A nanobody against a Blastococcus DUF3459 protein

The target was a DUF3459 domain-containing protein from an unclassified Blastococcus, and the sequence may represent just one domain. The site was a largely hydrophobic face of beta strands, bordered by loops and a helix. All structures were models, and each verdict on binding came from computation rather than measurement.

Target sequence: MLAVHRSLLALRRAHPDLVDSDLTAVEVDWDDADRWLVVHRGALRVVVNLAAEPREIDLDRPADEVLFATAELPGVDGSTVTMPPESAAVLSTR

Starting nanobody: QVQLQESGGGLVQAGGSLRLSCAASGTIDGIFLMGWYRQAPGKERELVAGILSGGGTMYADSVKSRFTISRDNAKNTVYLQMNSLKPEDTAVYYCAAYRLDYSLSLYWGQGTQVTVSS

In silico complex, binder last:
Amino acid sequence: MLAVHRSLLALRRAHPDLVDSDLTAVEVDWDDADRWLVVHRGALRVVVNLAAEPREIDLDRPADEVLFATAELPGVDGSTVTMPPESAAVLSTR
Amino acid sequence: QVQLQESGGGLVQAGGSLRLSCAASGTIDGIFLMGWYRQAPGKERELVAGILSGGGTMYADSVKSRFTISRDNAKNTVYLQMNSLKPEDTAVYYCAAYRLDYSLSLYWGQGTQVTVSS
Repeated sequence: MLAVHRSLLALRRAHPDLVDSDLTAVEVDWDDADRWLVVHRGALRVVVNLAAEPREIDLDRPADEVLFATAELPGVDGSTVTMPPESAAVLSTR
Repeated sequence: QVQLQESGGGLVQAGGSLRLSCAASGTIDGIFLMGWYRQAPGKERELVAGILSGGGTMYADSVKSRFTISRDNAKNTVYLQMNSLKPEDTAVYYCAAYRLDYSLSLYWGQGTQVTVSS
């Protein structure tokens, strides 16, 4: 497990618009058949894979940094993140 | 802090129905996903159903068409209507909530037993 607390504090300093908690402005992309979702929050993507299999999930923007993950991510390539089964991550984008 | 309180479990005959409830309390703003997981003895916990704050739903294949997840926003409560129950549905059912604030947090209820007899 990465240093979750440190990563989120660094995220807050680098992305001050994330201190806004207006969730009515957030957009969620999801796939009910493949059981994954991406929450859009400014330049951040919160990725949740609810499936029992790994998923390749598109962020719609190139990933910059993995700020938090519940498990080590097998791959991040361009705008695509590979998420382990039943996992979640927060990534920055450009 | 989010607290999740499940209710509605019990013993039911195969073919019967149960309705589970999960009430969320505490700092509930920022919850974007709630759902149900289940764990049978000796097996890994598995997703049953999820519901997004915007209303989208997701189901495990094994329960699709038999189970329905729904939400009452006024009560901050998520329901799982379980119809056509089978003995293989026997498990402890856990409510879960995903919350985003300064951190991504996952919260679990204490679980409610569902037992389906043949």

Residues are numbered sequentially along each chain, not by an antibody scheme. Each trial changed the nanobody and was compared with the incumbent, the best design up to that point.

The first trial was Phe32Trp in CDR1, where phenylalanine lay against the target's Leu37, Val39 and Val48. Predicted binding was sharply reduced, and no reliable pose emerged. The larger indole probably did not fit among these strand side chains.

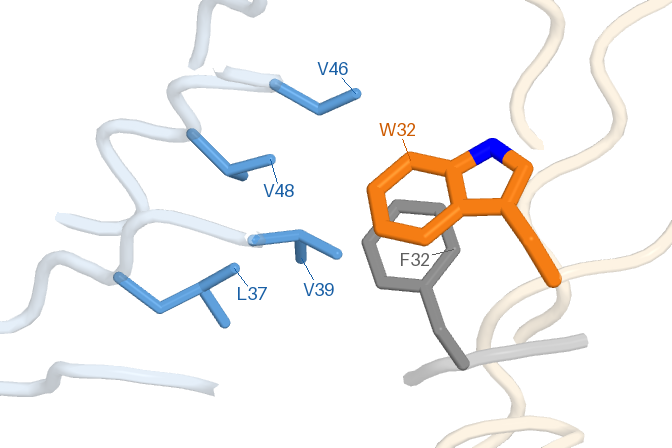
Phe32Trp beside target Leu37, Val39, Val46 and Val48, with the old side chain gray, the new one orange and target residues blue. Dashes in these pictures mark polar contacts in a single prediction; the text follows the consensus of the predictions, so the two can differ.

Next came Gly56Ser/Ser103Ile. Gly56 in CDR2 grazed the target's Trp30, and Ser103 in CDR3 rested on its Leu8. The pair ranked far lower and could not be placed with confidence. Either giving the glycine a side chain or adding a beta-branched residue could have strained a loop.

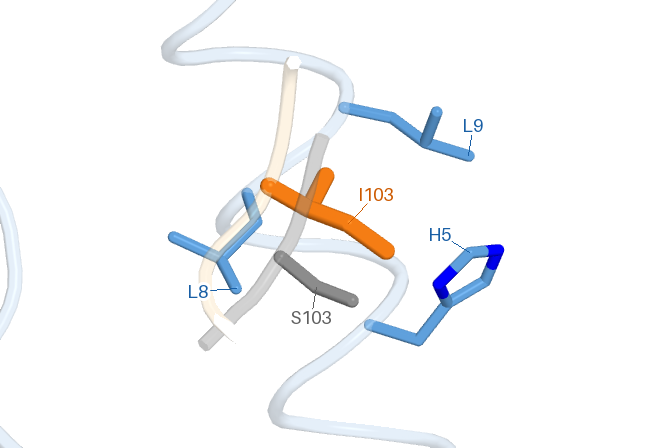
Ser103Ile with target His5, Leu8 and Leu9.

Met58Pro/Tyr102Met replaced a CDR2 methionine touching the target's Asp32, Arg35 and Leu50, and a CDR3 tyrosine that hydrogen-bonded to target Arg12 and lay against it and Val19. The variant underperformed badly in silico, with no dependable pose. Proline may have distorted the backbone, though it was not tested alone.

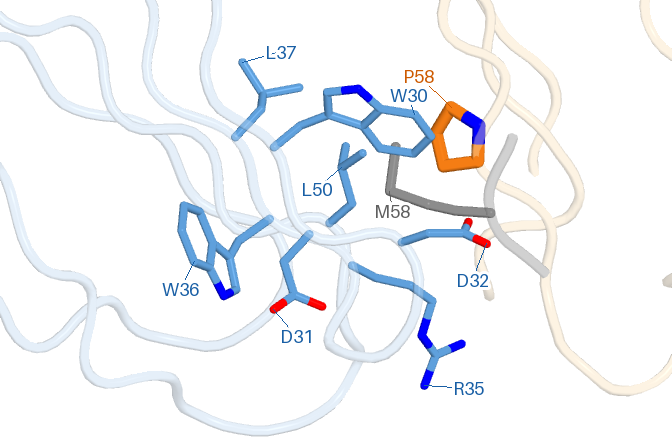
Met58Pro with target Trp30, Asp32, Arg35 and Leu50.

Ser103Leu then altered only the serine resting on target Leu8. It was predicted to improve binding and became the incumbent. The leucine reached the target's Leu11, Leu18, Phe68 and Val90, apparently filling a hydrophobic patch that a small polar side chain had left unused.

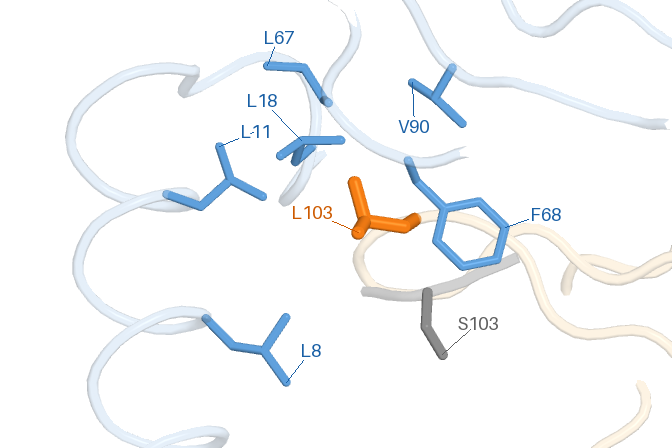
Ser103Leu with target Leu8, Leu11, Leu18, Phe68 and Val90.

In Leu33Val/Met58Tyr, the original CDR1 leucine touched target Leu37 and Leu50, while Met58 now met target Trp30, Asp32, Arg35 and Leu50. Predicted binding fell steeply, leaving no trustworthy pose. Valine may have been too short, or the tyrosine hydroxyl awkward to accommodate.

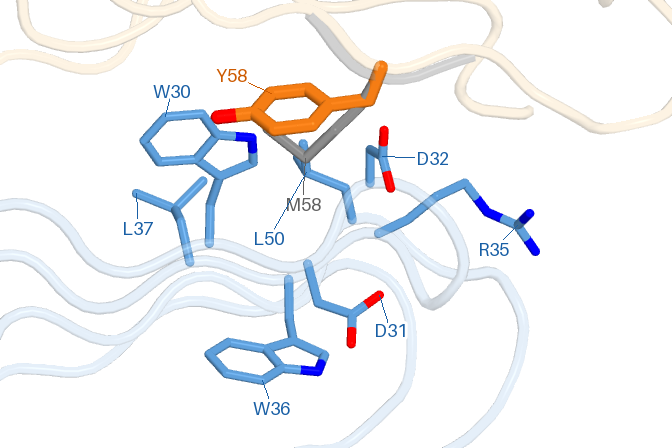
Met58Tyr, overlaid on the incumbent's pose, with target Trp30, Asp32, Arg35 and Leu50.

Leu103Ile exchanged the leucine contacting target Leu11, Leu18, Phe68 and Val90 for its isomer. It ranked lower. Isoleucine touched only target Leu8, as serine had. The two isomers are similarly hydrophobic, so shape was the likely difference: isoleucine branches next to the backbone, leucine farther out.

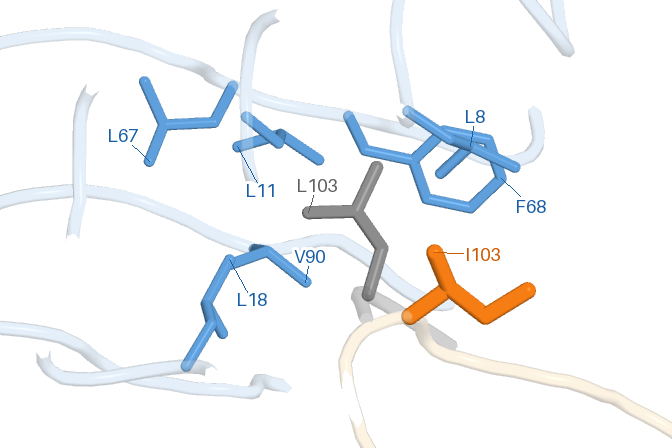
Leu103Ile with target Leu8, Leu11, Leu18, Phe68 and Val90.

Thr57Val/Met58Arg changed a threonine that brushed target Trp30 and Asp32, along with the methionine lying on those residues, Arg35 and Leu50. This was predicted to impair binding severely, and the model found no convincing pose. A positive charge beside the target's Arg35 may have been unfavorable, but the valine could also have contributed.

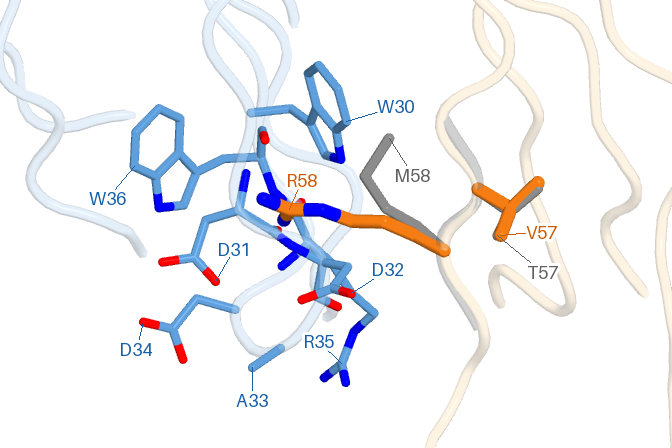
Thr57Val/Met58Arg, overlaid on the incumbent's pose, with target Trp30, Asp32 and Arg35.

Ile31Leu concerned a CDR1 residue in only marginal contact with target Leu23. The variant underperformed in silico. Leucine made the same faint contact, so the interface offered no explanation.

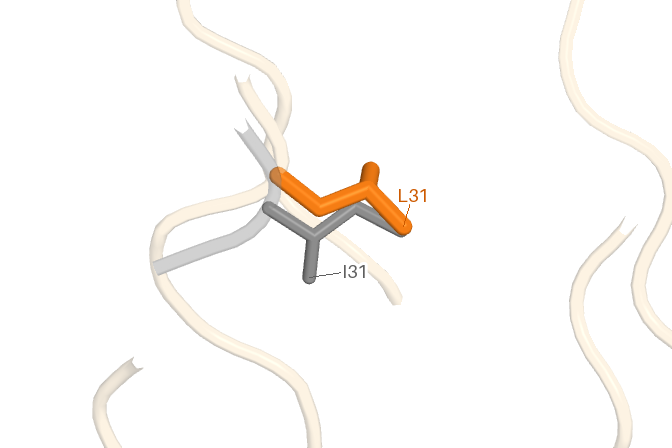
Ile31Leu, with no target residue near enough to draw.

Leu103Ala shortened the side chain lying against target Leu11, Leu18, Phe68 and Val90. Predicted binding was reduced. Alanine only skimmed target Leu8, and although the nanobody's Leu104 picked up target Val90, that apparently did not replace the lost packing.

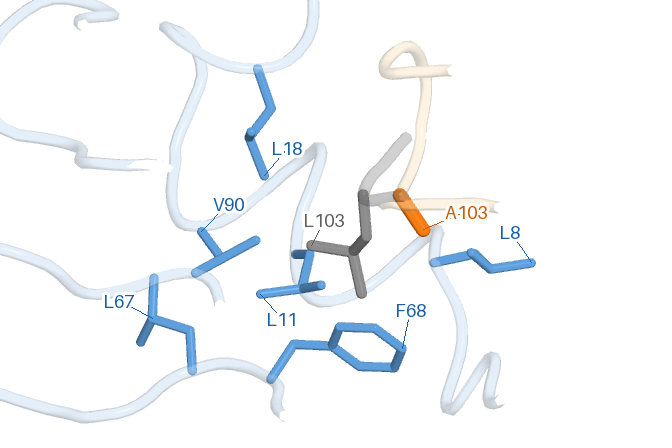
Leu103Ala with target Leu8, Leu11, Leu18, Phe68 and Val90.

Leu33Glu/Leu104Phe replaced two leucines, the first touching target Leu37 and Leu50, the second target Val46, Phe68 and Ala88. The design ranked far lower and lacked a credible pose. Burying a carboxylate against leucines would be costly, and the new ring may have been too bulky; the trial could not separate these effects.

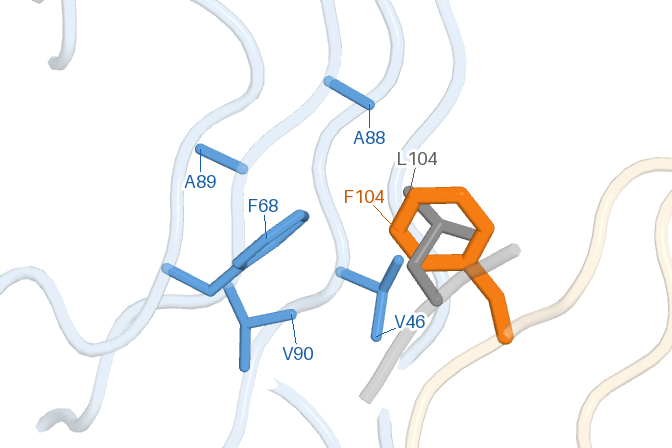
Leu104Phe with target Val46, Phe68, Ala88 and Val90.

Met58Phe/Tyr102Gly changed the methionine on target Trp30, Asp32, Arg35 and Leu50, and the tyrosine that lay against and hydrogen-bonded to target Arg12. The pair outperformed the incumbent in silico and replaced it. Phe58 kept the methionine's partners and added target Asp31 and Leu37, while Gly102 formed a backbone-to-backbone hydrogen bond with target Leu18. Broader nonpolar packing and a more flexible CDR3 were both plausible reasons, and neither change could claim the credit alone.

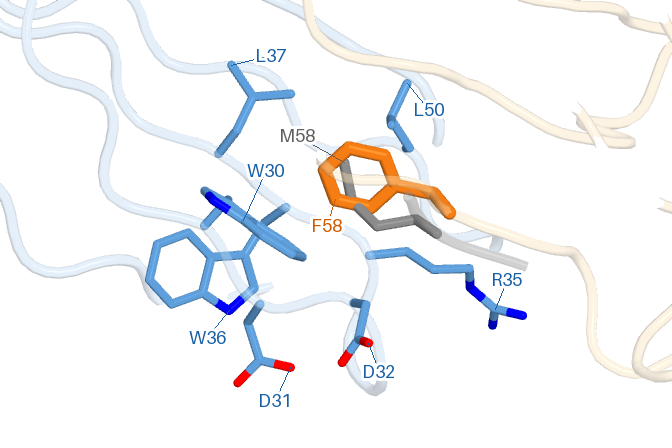
Met58Phe with target Trp30, Asp31, Asp32, Arg35, Leu37 and Leu50.

Ile31Glu/Arg99Leu involved the isoleucine that grazed target Leu23 and a CDR3 arginine with no persistent target contact. Predicted binding was improved, and both changes were carried forward. Neither new residue touched the target consistently. Elsewhere, Leu103 gained target Leu67 and Gly102 lost its bond to target Leu18. These contacts did not clearly explain the gain, which may have reflected loop conformation or overall charge.

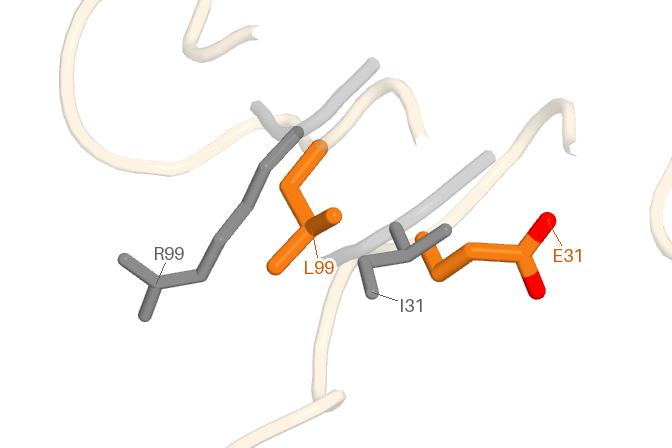
Ile31Glu/Arg99Leu, with no target residue near enough to draw.

Gly56Asn/Leu103Ile altered the glycine skimming target Trp30 and the leucine now seated on target Leu67 and Val90. It was predicted to impair binding greatly, and no reliable pose was obtained. Isoleucine had already underperformed alone at 103, and losing the glycine may have added to the cost.

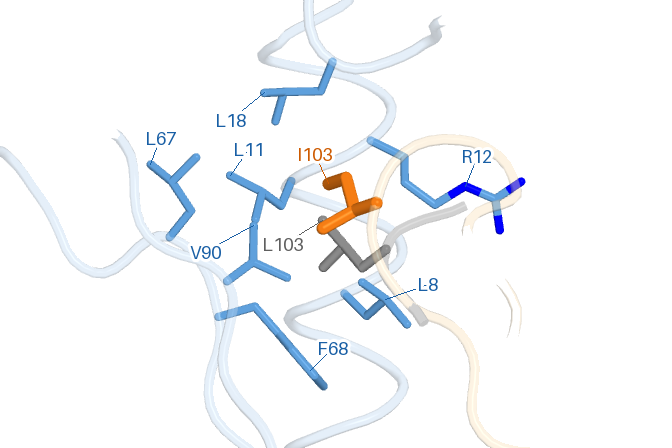
Leu103Ile with target Leu8, Leu11, Leu67, Phe68 and Val90.

Phe32Ser/Leu33Ile replaced the CDR1 neighbors that together covered target Leu37, Val39, Val48 and Leu50. The variant ranked far lower, with its placement uncertain. Serine probably left much of this hydrophobic surface uncovered, and isoleucine may have fitted poorly too.

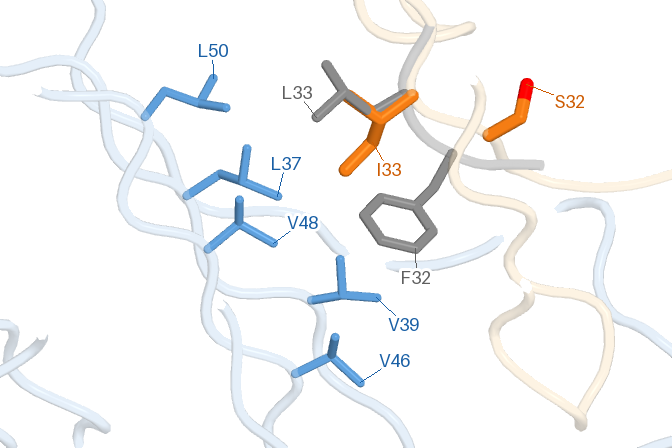
Phe32Ser/Leu33Ile, overlaid on the incumbent's pose, with target Leu37, Val39, Val48 and Leu50.

Leu33Met/Tyr59Leu changed the leucine on target Leu37 and Leu50 and a CDR2 tyrosine at the fringe of target Arg35. Predicted binding was reduced. Both new residues kept their predecessors' contacts, but the nanobody's Tyr98 lost its packing against target Val48, suggesting a small shift in the neighboring fit.

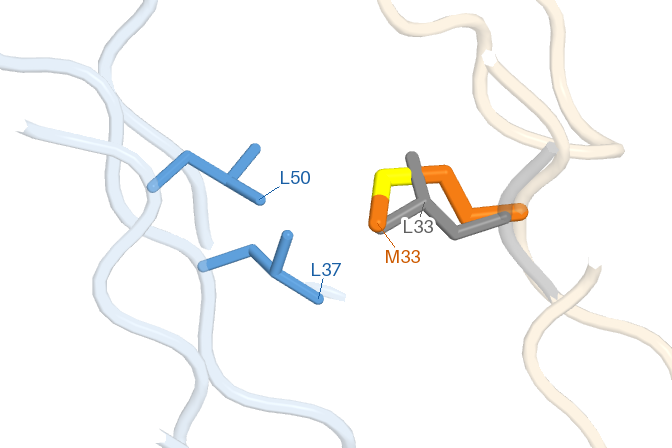
Leu33Met with target Leu37 and Leu50.

Thr57Arg/Gly102Thr replaced a threonine that brushed target Asp32 and the glycine, whose backbone by then hydrogen-bonded to target Arg41. The pair underperformed by a wide margin in silico. Arg57 still only brushed the aspartate, while Thr102 lost the bond and merely grazed target Leu8, although Leu103 regained target Phe68. Threonine may have restricted a backbone shape that glycine allowed, but its effect was not isolated.

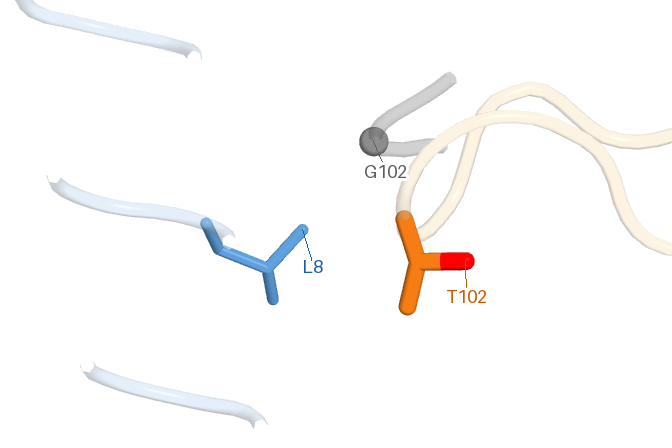
Gly102Thr with target Leu8.

The best design overall was therefore Ile31Glu/Met58Phe/Arg99Leu/Tyr102Gly/Ser103Leu. It ranked far higher than the starting nanobody, and its interface was predicted with confidence.

Final nanobody: QVQLQESGGGLVQAGGSLRLSCAASGTIDGEFLMGWYRQAPGKERELVAGILSGGGTFYADSVKSRFTISRDNAKNTVYLQMNSLKPEDTAVYYCAAYLLDGLLSLYWGQGTQVTVSS

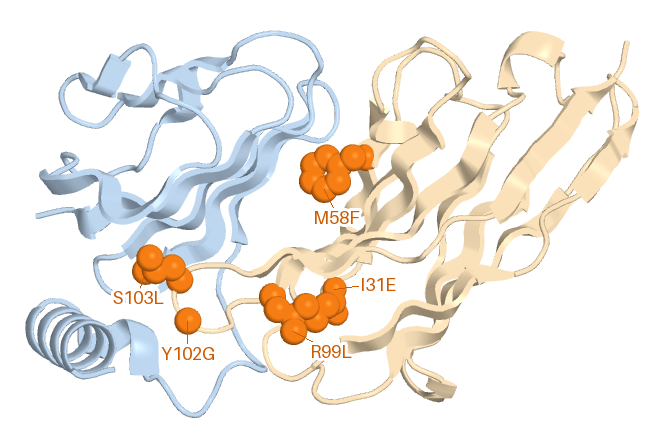
The whole final complex, with the target pale blue, the nanobody pale orange and the side chains that differ from the start as orange spheres.

For this target, the predictions favored closely fitted hydrophobic side chains across the strand face. The nanobody's Phe32 and Leu33 covered target Leu37, Val39, Val48 and Leu50, and its Leu52 and Phe58 extended the packing to target Trp30. In CDR3, Tyr98 met target Val48, Leu100 met target Val26, Val39, Arg41 and Val46, and Leu104 met target Val46 and Phe68. The clearest preference was for leucine at 103, finally against target Leu67 and Val90, over serine, alanine or isoleucine. Polar support came from a salt bridge between framework Asp61 and target Arg35, and from the Gly102 backbone bonding to target Arg41. The nanobody's Glu31 and Leu99 were favored as a pair without steady contacts.

The predictions argued against tryptophan at nanobody position 32 and leucine at 31. Less certainly, because these changes came in pairs, they also disfavored serine at 32, replacing Leu33 or Gly56, proline, tyrosine or arginine at 58, threonine at 102 and phenylalanine at 104.